Interviewer: The target is the outer membrane lipoprotein BamD-like domain-containing protein from Chlamydia.

Target sequence: MRVILRALCLFLLLPCGCYARVPTFEPFLGSMAPKKYTPKYSPELYFEKGDHYFQAKKFKQALLCFGMITHHFPEHALRPKAQFLTGICYLEMGHPDLADKALTQYQELSDTEYSEQLFSIKYSIAQSFANGKRKNIVALEGFPKLLKADTDALRIFDEIVTASSDVDLKADALYSKGALLFAQKEYSEAIKTLKKVSLQFPSHSLSPKAFSLIAKIYCLQALQEPYNEQYLQDARANAAALRKQHPNHPSNSEVANYIHRMCEAYASCLYSTGRFYEKKRKASSAKMYYSIALESFPETSYVAKCNKRLERLSKQIS

Starting minibinder: MVEKVREFLEGELTEDDEETIFRLQKYLINKIKIKERSGEDTSEVERALDLAASRYAELRRRKR

Predicted complex (target, then binder):
């Protein structure tokens, strides 16, 4: 390959070489599709011109050169390289949708030269779709493009998990899928996905992070519905699994903090219910709720409060 | 609306209904607070709330 680039340099030393350029590609290829034009050069020369523009970060010009190869020389040995670099050009130009399409077409060629880089690049594209933060403000106006980008990200993460040979990239993709599902408030599917990280990649640094994110999801659900004890049961099972698999990891502290917050919310709900009944002079009902808080959540700040209320109620009755 | 809550509470209840009953208690408490602020009668809603508390206590005892 570098020998080809040096051959191009020698070609440029011909008479009028530094002046004679059909950089007329600019007027020719400005806004025009390559398939409209008859090729004037060999695929090798188009590739060399494209690579020169690519290295100079002139991605639009590079894209048009590679497009001449992919459209007019589809069976040439350089077609797979041109197709792959087309995808990279689109990515550098900020067009992840077109990059994904171009790289998918590269995959269909069954080429192996860039197979290791392919999934790493697709991961970056999926992260761009998932981080459609530049489009989150546009979602204020109800545009469906944000949903399509998330759908494309999830598809690519699944493709990487299924087809990549890079274990670290698979773990990254699977975790990122879980995190994206959580951002979409698809809590059940997010938890299911994140559990697969810990199951399939137990030695990976993302395994304890998956346990932590699962605990965060249960905690958020419990804060919204502090009468649903199933979230707490599930969070405790998750914590037990983390402690068994990673007994000394700092995530154990983080998960324990989420469980403590859940218990505080549940106890708070019981205490405020008891206070309502007490203010309505329904001492029997009030005592019931205070007692439940003490029995079920004995490690909360509400233990002292509930005991104080129960003591006052016993003095009023006696 | 309160009538439908009473019909539910008077029917057959299982341990699966515990969360629903607690949610209904919160609804009824809020409704009482609203009616008190407007000076409206709260006796019907308070009777429903008393029934909810009774049924909740019953289900909690079954678990022991």
């Amino acid at each position: 390959m570098r020998v080809i680039l040096r051959a191009l340099c020698l070609f440029l030393l011909l008479p009028c070489g530094c002046y004679a350029r059909v950089p007329t590609f600019e007027p020719f290829l400005g806004s025009m599709a390559p398939k409209k034009y008859t090729p004037k050069y060999s695929p090798e020369l188009y590739f060399e011109k494209g690579d020169h523009y690519f290295q100079a970060k002139k991605f639009k010009q590079a894209l048009l050169c590679f497009g001449m190869i992919t459209h007019h020389f589809p069976e040439h040995a350089l077609r797979p390289k041109a197709q792959f670099l087309t995808g990279i050009c689109y990515l550098e130009m900020g067009h992840p949708d077109l990059a994904d399409k171009a790289l998918t077409q590269y995959q269909e060629l069954s080429d192996t030269e860039y197979s290791e880089q392919l999934f790493s690049i697709k991961y970056s594209i999926a992260q761009s779709f998932a981080n459609g933060k530049r489009k989150n403000i546009v979602a204020l106006e109800g545009f469906p493009k944000l949903l399509k980008a998330d759908t494309d990200a999830l598809r690519i993460f699944d493709e990487i998990v299924t087809a990549s040979s890079d274990v670290d990239l698979k773990a990254d993709a699977l975790y990122s899928k879980g995190a994206l599902l959580f951002a979409q408030k698809e809590y059940s599917e997010a938890i299911k996905t994140l559990k697969k990280v810990s199951l399939q990649f137990p030695s990976h640094s993302l395994s304890p992070k998956a346990f932590s994110l699962i605990a965060k999801i249960y905690c958020l659900q419990a804060l919204q519905e502090p009468y649903n004890e199933q979230y707490l049961q599930d969070a405790r099972a998750n914590a037990a699994a983390l402690r068994k698999q990673h007994p000394n990891h700092p995530s154990n502290s983080e998960v324990a903090n989420y469980i403590h917050r859940m218990c505080e919310a549940y106890a708070s709900c019981l205490y405020s219910t008891g206070r309502f009944y007490e203010k309505k002079r329904k001492a029997s009902s009030a005592k019931m709720y205070y007692s439940i808080a003490l029995e079920s959540f004995p490690e909360t700040s509400y233990v002292a409060k509930c005991n104080k209320r129960l003591e006052r109620l016993s003095k009023q009755i006696s | 609306m309160v009538e439908k809550v009473r019909e539910f509470l008077e029917g057959e209840l299982t341990e699966d209904d515990e969360e629903t009953i607690f949610r209904l208690q919160k609804y009824l408490i809020n409704k009482i607070k609203i009616k008190e602020r407007s000076g409206e009668d709260t006796s019907e809603v308070e009777r429903a709330l008393d029934l909810a508390a009774s049924r909740y206590a019953e289900l909690r005892r079954r678990k022991r």

All structures and binding effects here are predictions from computer models, not measurements.

Interviewer: The binder's Arg23, in helix 2, rests against the target's Tyr227. Is R23I deleterious to binding?

Designer: Yes, it is predicted to be, and the starting design remains the parent, the best so far. The variant has no reliable pose. Short, branched isoleucine may lack the reach to lie along the tyrosine ring.

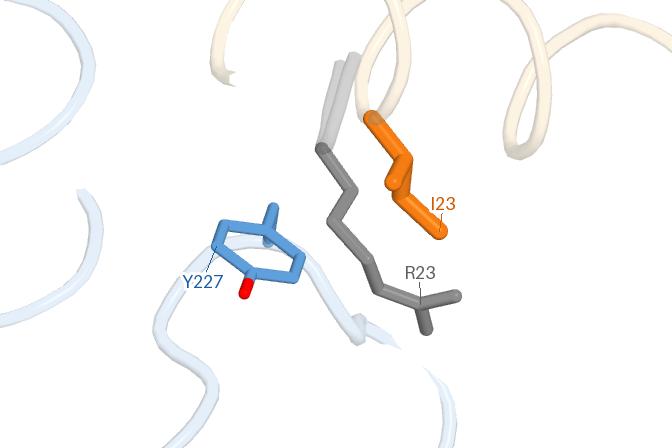
R23I beside the target's Tyr227, with the old side chain gray, the new one orange and target residues blue. These views use one predicted model apiece and draw its polar contacts as dashes; some don't hold up in repeat predictions, and the text doesn't count them.

Interviewer: Glu19, also in binder helix 2, touches the target's loop residues Tyr227 and Asn228. True or false: E19N strengthens binding.

Designer: True, predicted binding improves, and this becomes the parent. Asn19 hydrogen-bonds to Asn228, although the binder's Gln25 loses its hydrogen bond to the target's Tyr277. A neutral amide probably suits this loop better than an acid, with the target's Glu229 nearby.

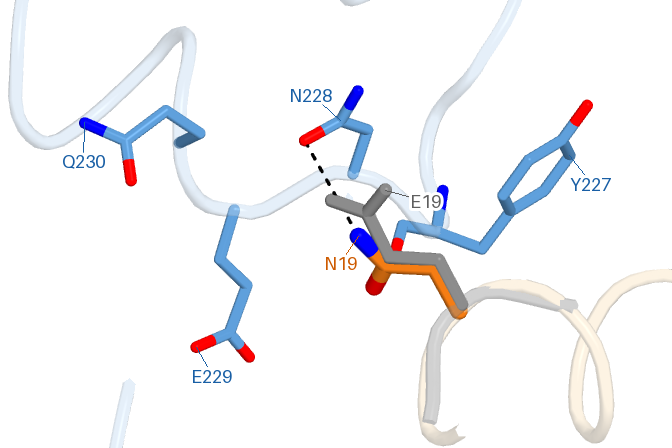
E19N with the target's Tyr227, Asn228 and Glu229.

Interviewer: In the same helix, Arg23 touches the target's Tyr227 and Lys26 its Cys269. With R23K and K26R, is binding tightened or loosened?

Designer: Tightened, by the look of the model, so both changes carry forward. Each keeps its partner, while the binder's Phe22 gains contact with the target's Thr273 and Gln25 regains its bond to Tyr277. The helix may sit more snugly, but neither change can be credited alone.

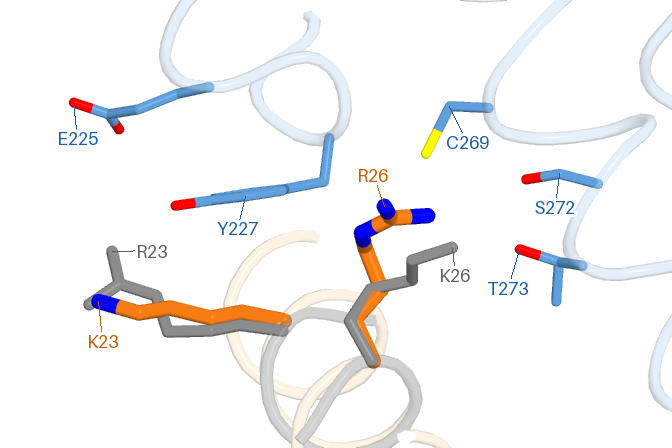
R23K and K26R with the target's Tyr227, Cys269 and Thr273.

Interviewer: The binder's Gln25, in helix 2, hydrogen-bonds to the target's Tyr277 and Tyr289. Is Q25L deleterious?

Designer: Yes, severely so in the prediction, and the parent stays. No dependable pose emerges. Leucine cannot hydrogen-bond through its side chain, which probably leaves both tyrosine hydroxyls without their partner.

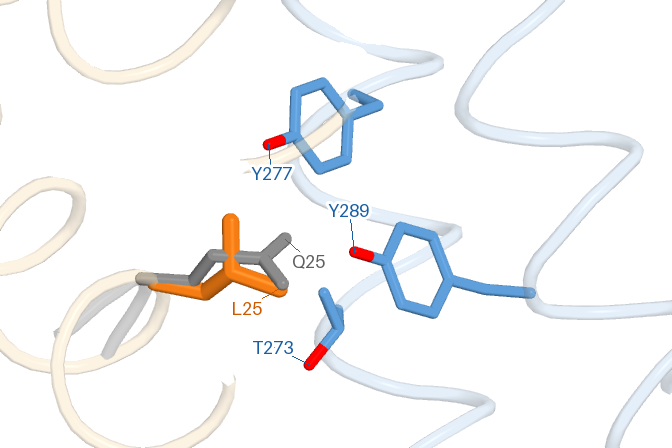
Q25L laid onto the parent's pose, near the target's Tyr277 and Tyr289.

Interviewer: True or false: Q25M, replacing that same link between the tyrosines, strengthens binding.

Designer: False; predicted binding gets much weaker, and Gln25 stays. The placement is again uncertain. Methionine has roughly glutamine's length and flexibility, so the amide itself seems to be what matters.

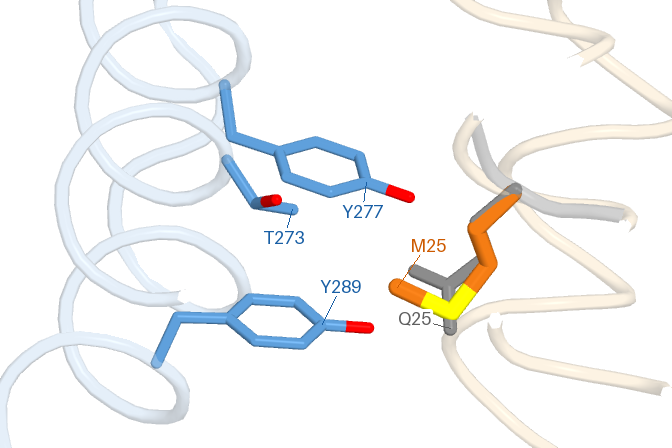
Q25M laid onto the parent's pose, near the target's Tyr277 and Tyr289.

Interviewer: Glu36, in binder helix 2, forms a salt bridge with the target's Lys280. Arg60, in helix 3, forms one with the target's Glu229 and touches Ile292. Do E36K and R60L tighten or loosen binding?

Designer: They are predicted to loosen it greatly, so neither is kept. The model cannot place this binder convincingly. Both changes remove a complementary charge, and this design cannot separate their effects.

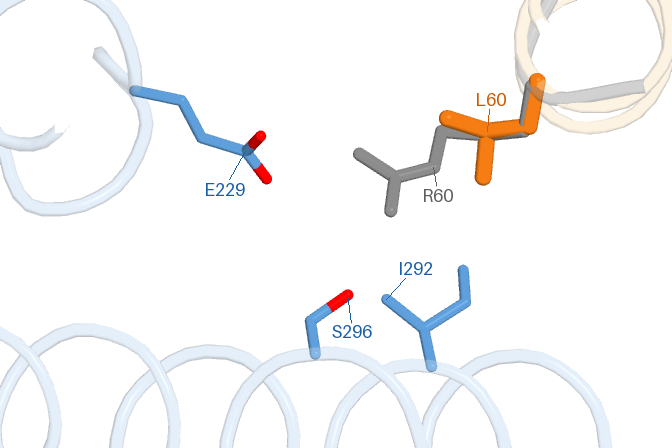
R60L laid onto the parent's pose, near the target's Glu229 and Ile292.

Interviewer: Is E36K alone, at that salt bridge with Lys280, deleterious?

Designer: Yes, strongly so in the model, and Glu36 stays. Lys36 sits close to Lys280, presumably turning attraction into repulsion. The binder also loses hydrogen bonds from Asn19 to the target's Asn228 and from Leu49 to its Tyr277. This change could explain the previous loss by itself, leaving R60L unresolved.

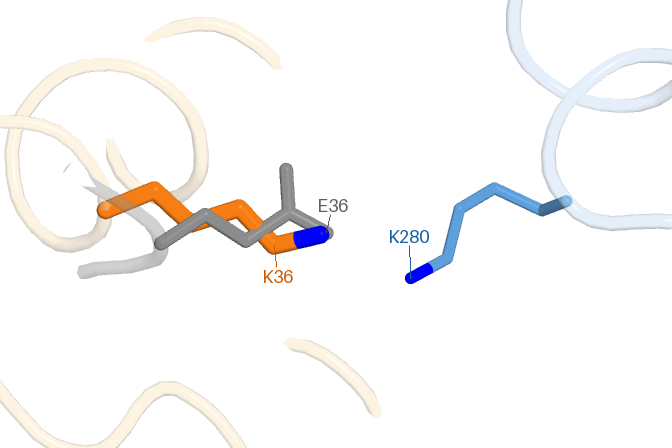
E36K with the target's Lys280.

Interviewer: The binder's Asn19 now touches the target's Tyr227 and hydrogen-bonds to Asn228. True or false: N19E strengthens binding.

Designer: False; computed binding falls sharply, and Asn19 stays. Restoring glutamate leaves no trustworthy pose, which supports the idea that this loop prefers a neutral amide.

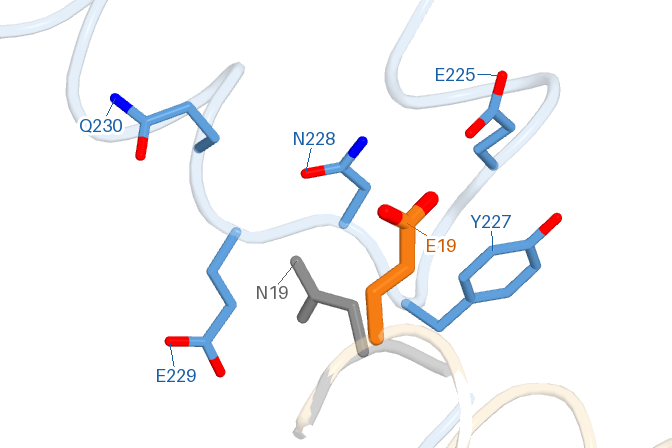
N19E laid onto the parent's pose, near the target's Tyr227, Asn228 and Glu229.

Interviewer: Lys33, in binder helix 2, lies against the target's Phe276, and Asp50, in helix 3, forms a salt bridge with its Lys282. With K33R and D50A, is binding tightened or loosened?

Designer: Much loosened, according to the model, so the parent stands. Arg33 still touches Phe276, but Ala50 has no lasting target contact, and the binder's Leu49 loses its backbone hydrogen bond with Tyr277. The missing salt bridge is the likelier cause, though D50A is not tested alone.

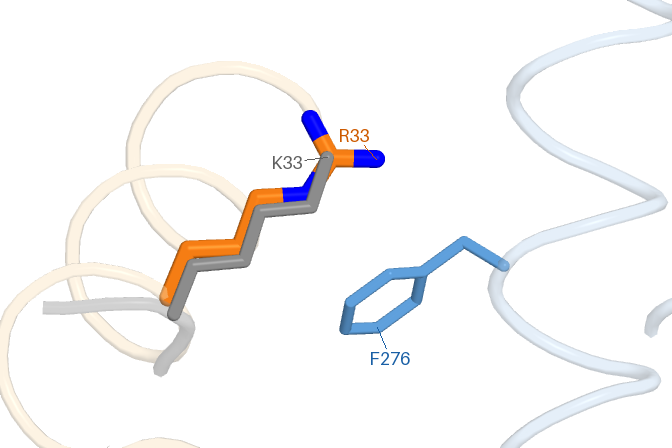
K33R with the target's Phe276.

Interviewer: The binder's Lys23 touches the target's Tyr227, and Ala57, in helix 3, touches its Met288. Is K23M with A57S deleterious?

Designer: Yes, a predicted loss, and both are dropped. Ser57 still meets Met288, but Met23 fails to hold Tyr227, and the binder's Phe22 loses Thr273. The ring may favor a positively charged neighbor, or serine may be too polar beside methionine; either could contribute.

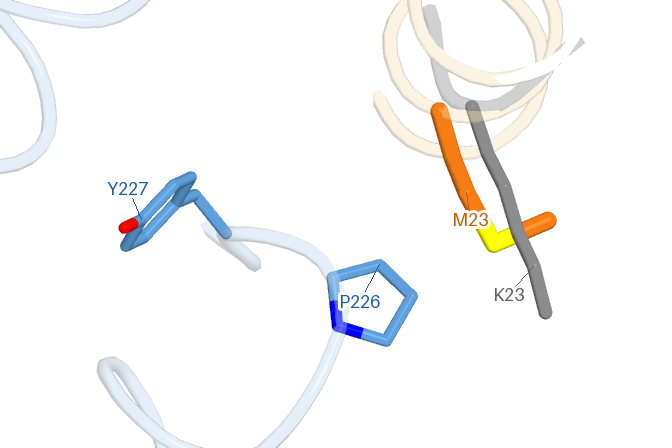
K23M with the target's Pro226 and Tyr227.

Interviewer: Phe22, in binder helix 2, nestles among the target's Tyr227, Cys269, Leu270, Thr273 and Tyr289. True or false: F22R strengthens binding.

Designer: True, predicted binding improves greatly, making this the new parent. Arg22 keeps Tyr227, Leu270 and Tyr289 but gives up Cys269 and Thr273. The binder's Arg26 now reaches the target's Pro226 and Tyr227, and Glu46 packs against Lys280. Arginine's aliphatic stem may preserve the packing while its charged tip suits the aromatic rings, though the contacts do not fully explain so large a gain.

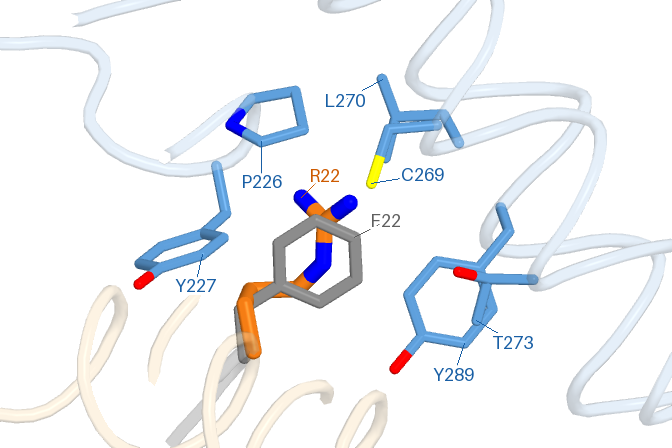
F22R with the target's Tyr227, Cys269, Leu270, Thr273 and Tyr289.

Interviewer: The binder's Lys23 still touches the target's Tyr227, while Tyr56, in helix 3, covers its Met288, Tyr289 and Ile292. Do K23R and Y56R tighten or loosen binding?

Designer: They look to loosen it greatly in the prediction, so the parent is unchanged. There is no credible pose. Earlier designs accommodate Arg23, so I suspect the loss of Tyr56's ring from that hydrophobic patch, but the pairing leaves this unproven.

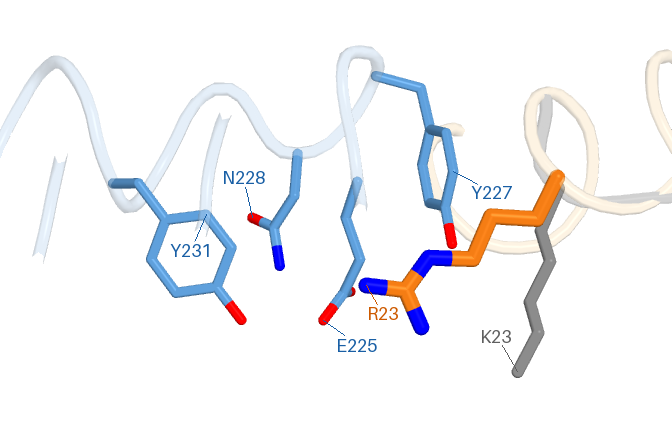
K23R laid onto the parent's pose, near the target's Glu225, Tyr227 and Asn228.

Interviewer: Arg64, at the binder's tail, only grazes the target's Glu295. Is R64Y deleterious?

Designer: No, it is predicted to be neutral, and the parent stays. Tyr64 finds no stable partner, and there was probably little to lose at this edge.

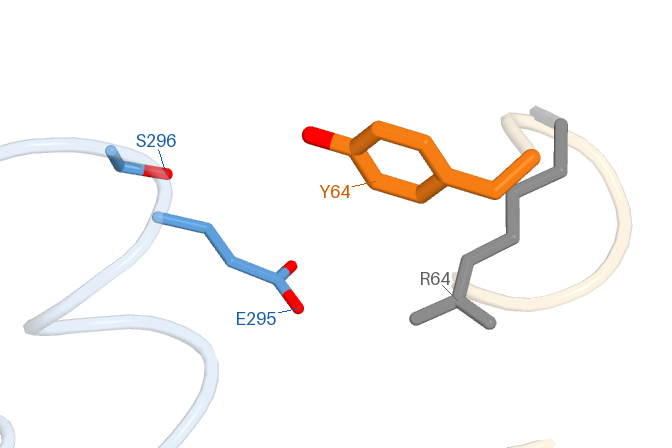
R64Y with the target's Glu295 and Ser296.

Interviewer: In the current parent, helix 3's Arg60 rests on the target's Ile292. True or false: R60K strengthens binding.

Designer: False; predicted binding is essentially unchanged, and Arg60 is retained. Lys60 also touches Ile292, so either long, basic side chain seems adequate.

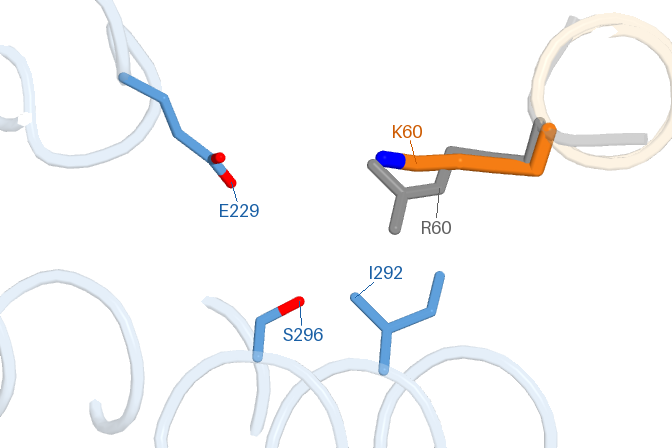
R60K with the target's Glu229 and Ile292.

Interviewer: Leu49, in binder helix 3, packs against the target's Phe276 and Tyr277, with a backbone hydrogen bond to the latter. With L49F, is binding tightened or loosened?

Designer: Seemingly neither, in the model, so Leu49 stays. Phe49 keeps those contacts, suggesting room for either hydrophobic side chain. The binder's Arg22 gains a salt bridge with the target's Glu229, and Ala53 a backbone hydrogen bond with Tyr277, without a net predicted benefit.

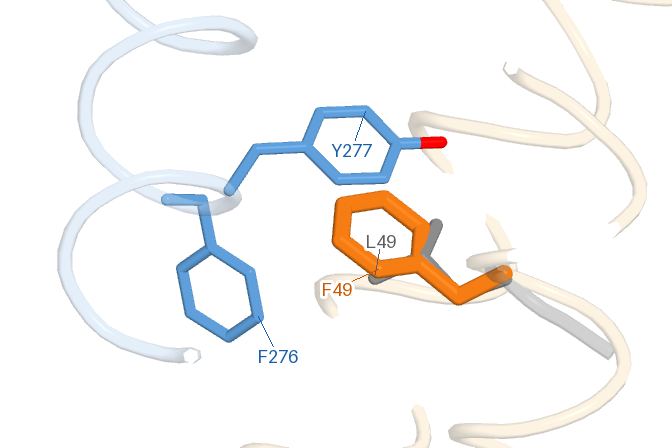
L49F with the target's Phe276 and Tyr277.

Interviewer: Glu46, in binder helix 3, packs against the target's Lys280 and forms a salt bridge with it. Is E46D deleterious?

Designer: No, the prediction is neutral, and Glu46 is kept. Asp46 loses the packing but preserves the bridge, so charge probably matters more than length.

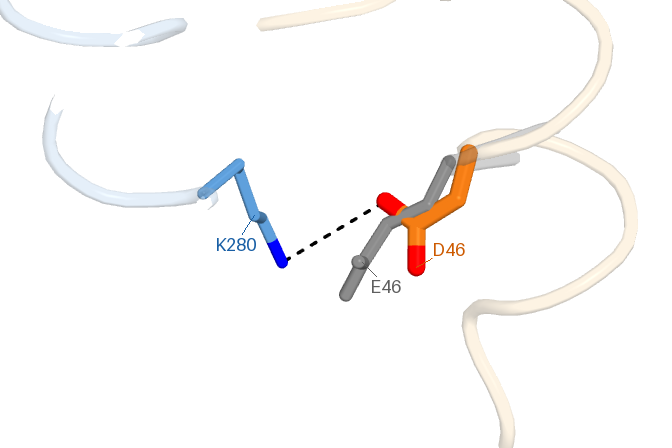
E46D with the target's Lys280.

Interviewer: Which design is best overall?

Designer: The one carrying E19N, F22R, R23K and K26R. It is predicted to bind far better than the start, with a confidently modelled interface.

Final sequence: MVEKVREFLEGELTEDDENTIRKLQRYLINKIKIKERSGEDTSEVERALDLAASRYAELRRRKR

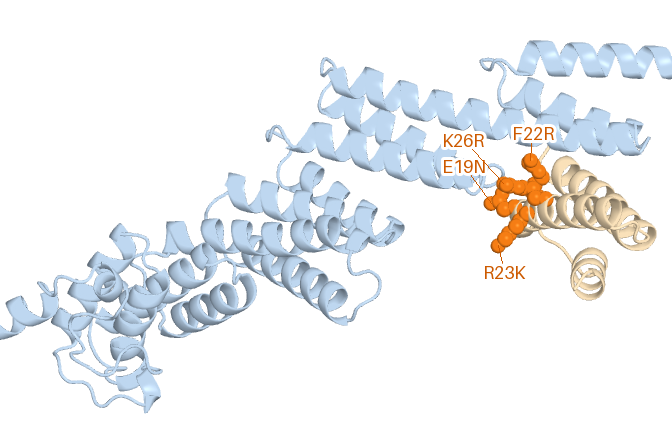
The whole final complex, with the target pale blue, the binder pale orange and side chains that differ from the start as orange spheres.

Interviewer: What does this target want from a binder?

Designer: The predictions favor amides at binder positions 19 and 25, hydrogen-bonding to the target's Asn228 and to Tyr277 and Tyr289, respectively. Around the target's Tyr227 they favor long, basic side chains: Arg22 most clearly, with Lys23 and Arg26. The target's Lys280 and Lys282 call for acids at binder positions 36, 46 and probably 50.

Hydrophobic packing supports these contacts. The binder's Ile29, Ile32 and Leu49 cover the target's Phe276, although the isoleucines are untested, and Tyr56 appears worth keeping over Met288, Tyr289 and Ile292. Position 49 tolerates phenylalanine, 46 aspartate, 60 lysine and 64 tyrosine.

The models argue against glutamate at 19, hydrophobic replacements at 25 and probably 23, and a positive charge at 36, facing Lys280.